The starting design is a nanobody that sits against the response regulator PleD from Chloroflexota, mainly through its CDR3 loop. Every structure and binding outcome here is a computed prediction, and none comes from an experiment.

Target sequence: MTPISDWRVLVIEDEADSMEVVKELFEHHQVSCWAVGTAEEALAMIAEVQPNLFVVDLALPGMDGWGFLKTIKDDPNTAHIPAVAVTAYHSANVARQAIDAGFRAYFPKPLDTMSFVRELSRMLG

Starting nanobody: QVQLQESGGGLVQPGGSLRLSCTASESIFSNSDMGWYRQISGKERELVARIRIGGGRIDYSDSVKGRFTITRDNTKNTVYLQMNSLKRGDTAVYYCNAIDFGPTTVQRIWGQGTQVTVSS

Numbering is sequential along each chain, with no antibody scheme, and residues belong to the binder unless marked as the target's.

In CDR3, Val106 forms a backbone hydrogen bond with target Tyr106, a strand residue, and touches target Ala95. Thr104, Thr105 and Gln107 rest on target Asp112, Phe107 and Ala105, respectively. Along a target helix, Phe101 covers target Ala92 and Arg96, while Ile99 and Arg108 meet the target's own Ile99. Salt bridges join Arg50 and Arg108 to target Asp100, and Asp33 to target Arg96, which Arg52 also touches despite their like charge.

## Design 1: position 105

What does Thr105Asp do?

Prediction: By the model, binding is about as likely as before, so the start remains the incumbent, the best design so far. Aspartate keeps the contact with target Phe107, and placing its negative charge near target Glu119 has no evident net cost.

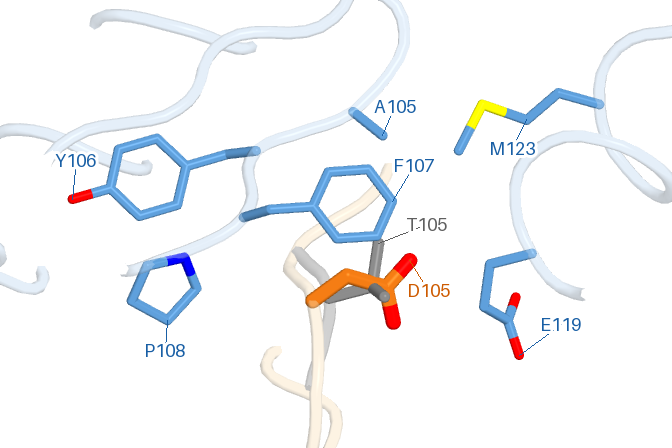
Thr105Asp near target Phe107 and Glu119, with the old side chain gray, the new one orange and target residues blue. Here and below, any dashes link polar atoms that lie close in one sampled model; only those that persist from model to model count as bonds in the text.

## Design 2: position 101

How does Phe101Asp fare?

Prediction: The design is far less likely to bind. Phenylalanine lies against target Ala92 and Arg96, whereas the mutant has no reliable pose. Losing a large nonpolar surface plausibly costs more than an acid could gain near that arginine.

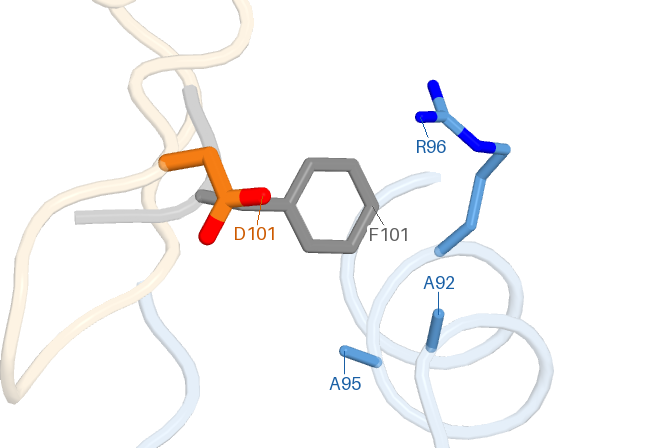
Phe101Asp with target Ala92, Ala95 and Arg96.

## Design 3: positions 99 and 105

What follows from Ile99Val + Thr105Glu?

Prediction: Binding becomes less likely. The smaller valine still reaches target Ile99, and glutamate keeps target Phe107 while pressing against target Glu119. Thinner packing or repulsion between the acids could be responsible.

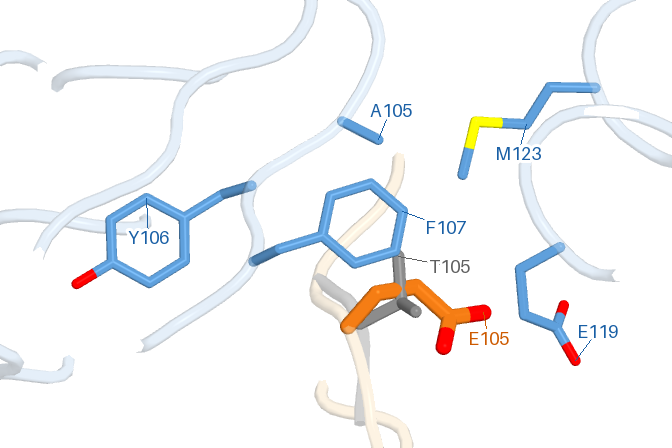
Thr105Glu beside target Phe107 and Glu119.

## Design 4: positions 33 and 104

And Asp33Asn + Thr104Ser?

Prediction: The model finds this design less likely to bind, and places it differently. Position 33 exchanges its salt bridge to target Arg96 for a hydrogen bond to target Glu24. Position 104 leaves target Asp112 for a backbone hydrogen bond with target Thr113. The lost bridge may have helped hold the original pose.

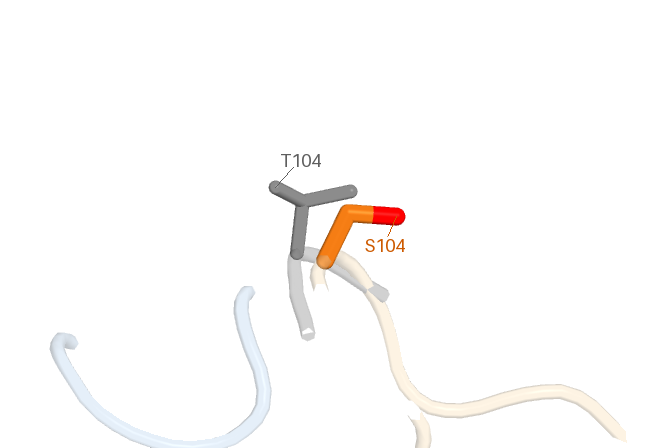
Thr104Ser, with the old binder laid onto the new pose and no target residue close enough to draw.

## Design 5: positions 54 and 107

Where does Gly54Asp + Gln107Arg lead?

Prediction: To a design more likely to bind, which becomes the incumbent. Position 54 has no steady target contact before or after. Where glutamine rested on target Ala105, arginine only grazes target Ile99, Arg104 and Ala105. These contacts do not explain the gain.

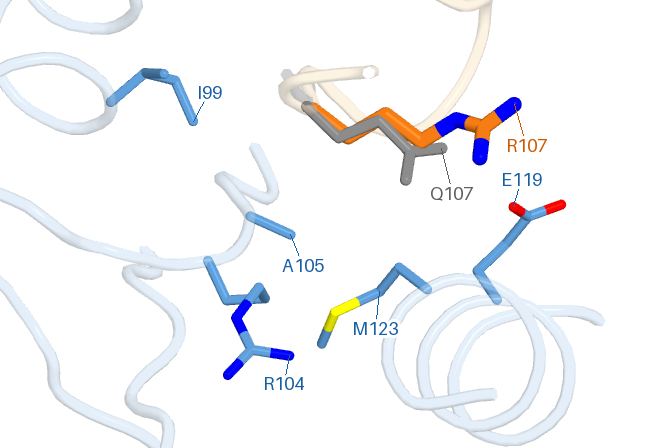
Gln107Arg among target Ile99, Arg104 and Ala105.

## Design 6: position 50

What is the effect of Arg50Lys?

Prediction: Lysine makes binding less likely than for the incumbent. Both residues form a salt bridge with target Asp100, so charge alone seems insufficient. Arginine's broad guanidinium group may offer better reach or hydrogen-bond geometry.

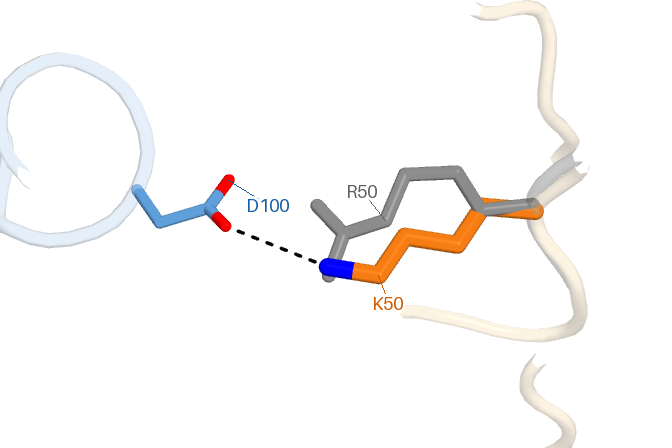
Arg50Lys with target Asp100.

## Design 7: position 105

How about Thr105Val?

Prediction: Binding is more likely, and the mutation is carried forward. Valine keeps the contact with target Phe107 and adds one with target Glu119. It has threonine's branched shape with a methyl replacing the hydroxyl, which probably suits the neighbouring aromatic ring.

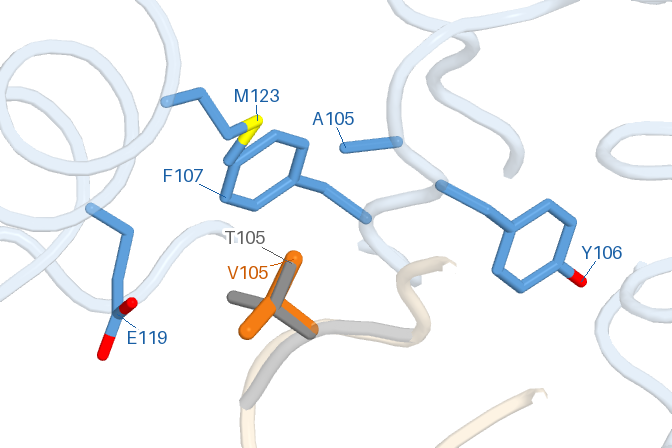
Thr105Val near target Phe107, Glu119 and Met123.

## Design 8: positions 101 and 107

What happens with Phe101Gly + Arg107Asp?

Prediction: The nanobody is much less likely to bind, and the model cannot place it confidently. Arg107 sits near the like-charged target Arg122 in the incumbent, so an acid might seem attractive. Glycine, however, removes the side chain covering target Ala92 and Arg96, a likely cost given design 2.

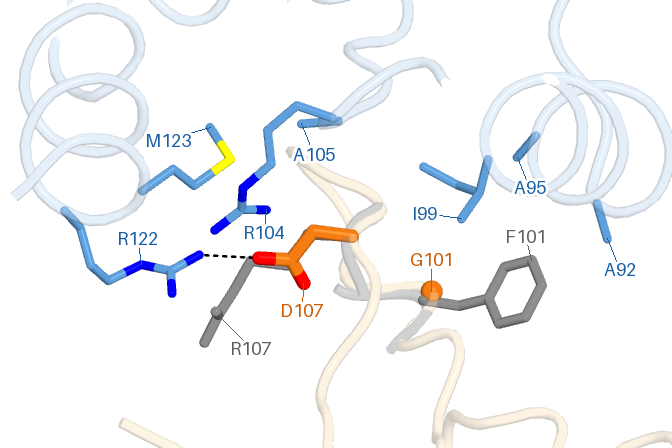
Phe101Gly + Arg107Asp with target Ala92, Ala95 and Arg122.

## Design 9: positions 105 and 108

What should we expect of Val105Asp + Arg108Lys?

Prediction: The likelihood of binding falls sharply, and no dependable pose emerges. In the incumbent, Val105 touches target Phe107 and Glu119, while Arg108 bridges to target Asp100 and hydrogen-bonds to the backbone of target Ile99. Both sets of contacts may suffer.

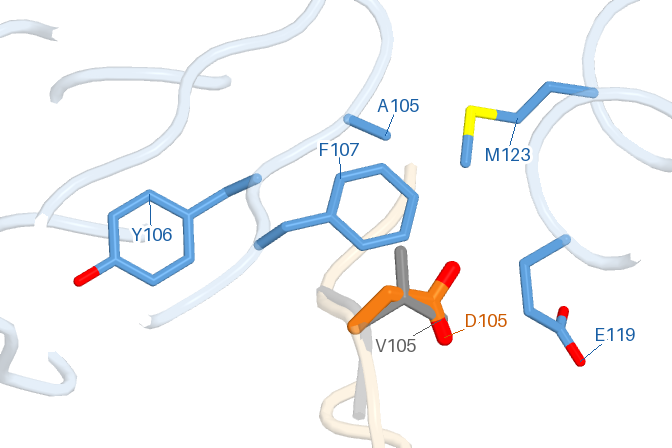
Val105Asp beside target Phe107 and Glu119.

## Design 10: positions 33 and 52

How does Asp33Trp + Arg52Gln compare?

Prediction: It is far less likely to bind. Tryptophan lies against target Arg96 but cannot replace the salt bridge, and glutamine loses Arg52's contact with that residue. Binder Arg50 and Arg57 now approach it, so a helpful charge pair seems to give way to repulsion.

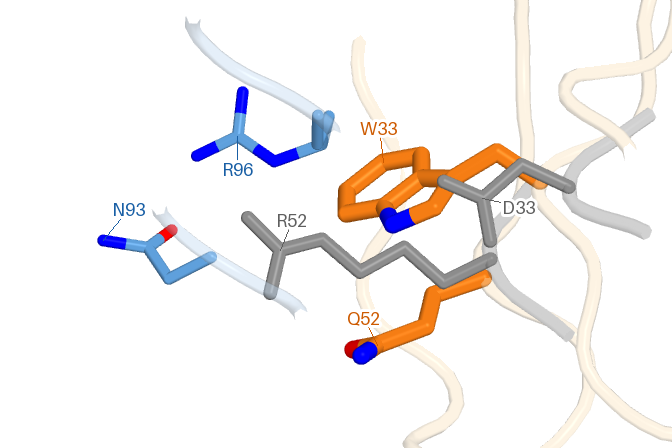
Asp33Trp + Arg52Gln with target Asn93 and Arg96.

## Design 11: positions 50 and 105

What comes of Arg50Asn + Val105Pro?

Prediction: This pair is less likely to bind. Asparagine gives up the salt bridge to target Asp100. Proline keeps valine's partners and adds target Ala105, but neighbouring Thr104 leaves target Asp112. Either loss could matter.

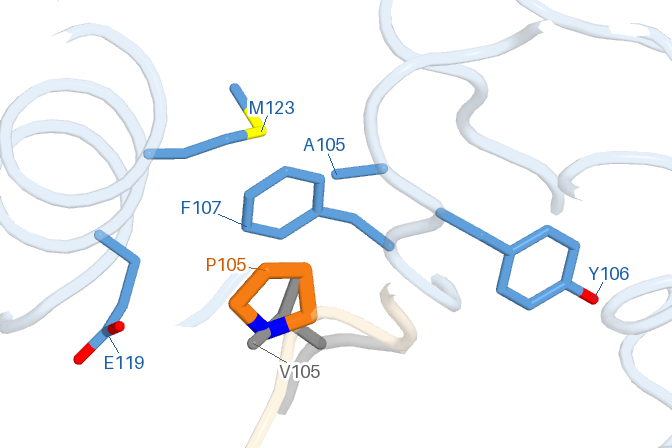
Val105Pro near target Ala105, Phe107 and Glu119.

## Design 12: positions 107 and 108

Which way does Arg107His + Arg108Ile go?

Prediction: Binding becomes much less likely, and the pose shifts. Histidine leaves target Arg122 and just brushes target Glu119. Isoleucine touches target Ile99, Ala105 and Tyr106 but lacks arginine's salt bridge and hydrogen bond. The contact between the two Ile99 residues also disappears, and a new hydrogen bond from Tyr37 to target Asp100 apparently cannot compensate.

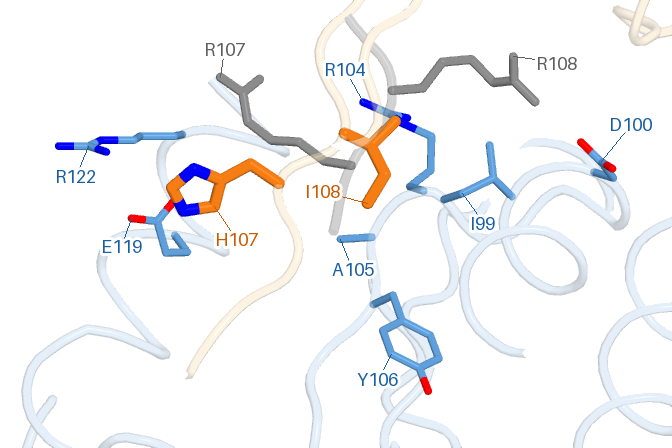
Arg107His + Arg108Ile among target Ile99, Asp100 and Glu119.

## Design 13: positions 52 and 99

What does the model make of Arg52Trp + Ile99Ala?

Prediction: It rates the design far less likely to bind. Tryptophan stays against target Arg96 without arginine's like charge, but alanine no longer reaches target Ile99. That lost hydrophobic contact is a plausible cause, though neither mutation is tested alone.

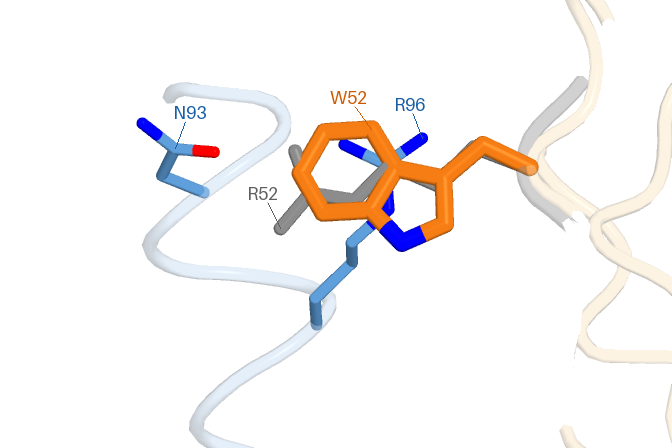
Arg52Trp with target Asn93 and Arg96.

## Design 14: positions 53 and 108

And what of Ile53Thr + Arg108Lys?

Prediction: The chance of binding drops. Position 53 loses its faint touch on target Arg96. Lysine stays against target Ile99 but lacks the hydrogen bond to its backbone and the bridge to target Asp100. These losses seem to outweigh a new bridge from Asp54 to target Arg96.

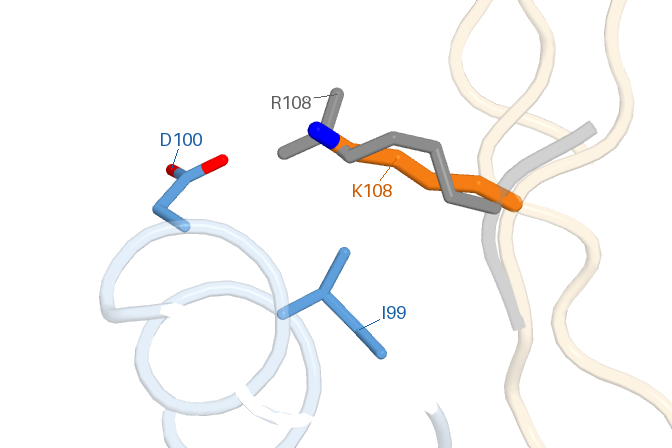
Arg108Lys beside target Ile99 and Asp100.

## Design 15: positions 33 and 107

How does Asp33Tyr + Arg107Ser turn out?

Prediction: Binding is far less likely, with no trustworthy pose. Serine removes a positive charge near target Arg122, and tyrosine removes the acid paired with target Arg96. Designs 4 and 10 cast suspicion on the latter change without isolating it.

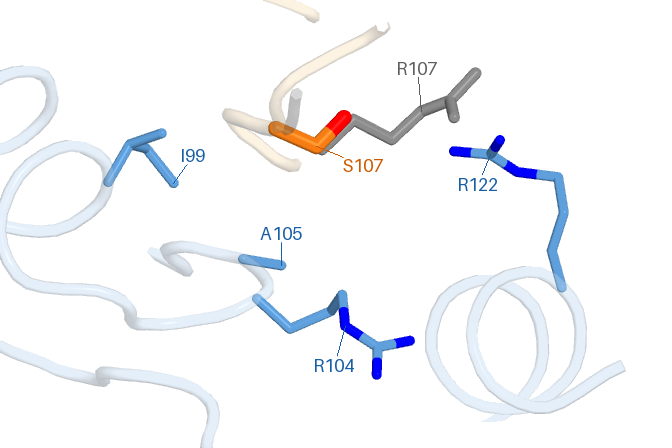
Arg107Ser near target Arg104, Ala105 and Arg122.

## Design 16: positions 53 and 101

What does Ile53Val + Phe101Ile bring?

Prediction: The design is more likely to bind and takes over as incumbent. Position 53 still only skims target Arg96. Isoleucine preserves the contacts with target Ala92 and Arg96, and Asp33 now nestles against that arginine too. An aromatic ring thus appears unnecessary, although either mutation could supply the gain.

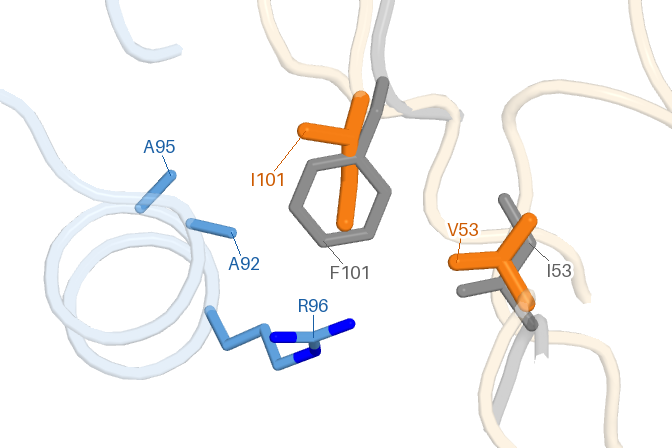
Ile53Val + Phe101Ile with target Ala92, Ala95 and Arg96.

## Design 17: positions 33 and 101

Where does Asp33Glu + Ile101Leu leave us?

Prediction: With a design much less likely to bind. Glutamate keeps the salt bridge, but neither it nor Arg52 packs against target Arg96 any longer. Leucine leaves that arginine and merely grazes target Ala92 and Ala95. Since charge and polarity are conserved, length and branching probably matter.

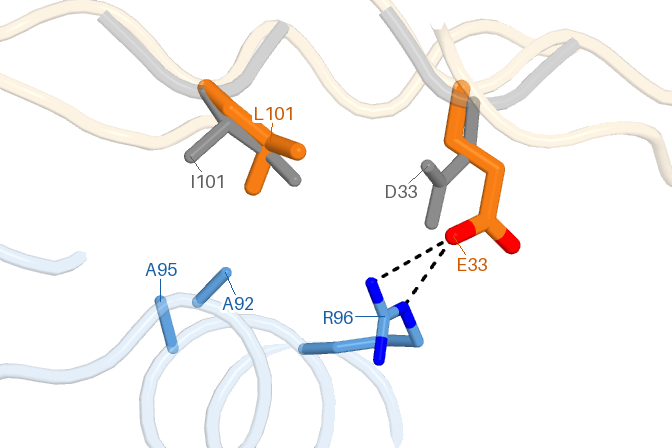
Asp33Glu + Ile101Leu near target Ala92, Ala95 and Arg96.

## Design 18: positions 55 and 57

What happens with Gly55Asp + Arg57Gly?

Prediction: Binding is more likely, and both mutations are kept. Neither position steadily touches the target before or after. Elsewhere, Asp54 settles on target Ala92, and Arg50 moves against the like-charged target Arg96 as Ile101 leaves it. The benefit may be indirect, through loop shape or a more negative CDR2 near that arginine.

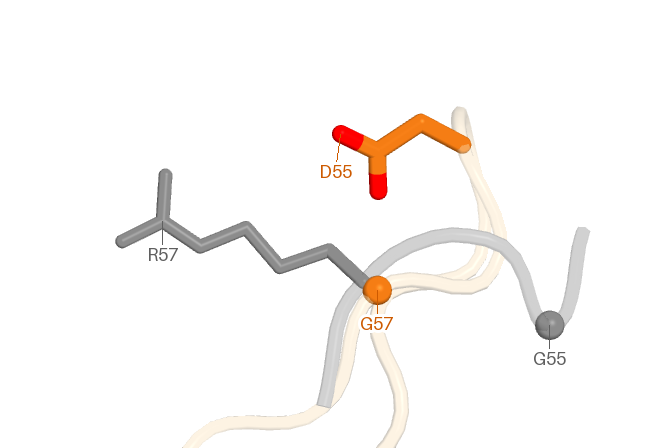
Gly55Asp + Arg57Gly, with the old binder laid onto the new pose and no target residue near enough to show.

## What this target wants

Design 18 is the best overall, predicted to be far more likely to bind than the start, with a confidently modelled interface. It carries Ile53Val + Gly54Asp + Gly55Asp + Arg57Gly + Phe101Ile + Thr105Val + Gln107Arg.

Final sequence: QVQLQESGGGLVQPGGSLRLSCTASESIFSNSDMGWYRQISGKERELVARIRVDDGGIDYSDSVKGRFTITRDNTKNTVYLQMNSLKRGDTAVYYCNAIDIGPTVVRRIWGQGTQVTVSS

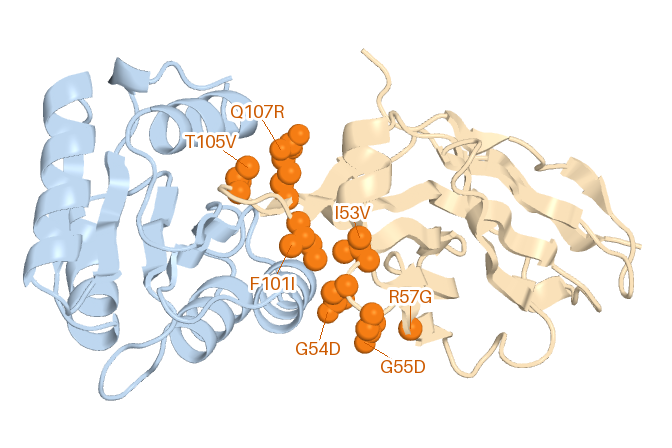
The final complex, with the target pale blue, the binder pale orange and side chains that differ from the start as orange spheres.

The predictions favor nonpolar CDR3 side chains: isoleucine at 99 against target Ile99, isoleucine at 101 against target Ala92, and valine at 105 against target Phe107. Val106, never varied, supplies the backbone pairing with target Tyr106.

Around these, they favor matched charges. Asp33 and Asp54 pair with target Arg96, Arg50 and Arg108 with target Asp100, and Arg107 with target Glu119. A more acidic CDR2 may help even without direct contact.

They disfavor aspartate at 101 and lysine at 50. On the weaker evidence of paired mutations, they also disfavor replacing Asp33 or Arg108, shrinking Ile99, and putting glycine or leucine at 101. Even swaps that preserve charge or hydrophobicity can lower predicted binding here, so shape deserves as much attention as chemistry.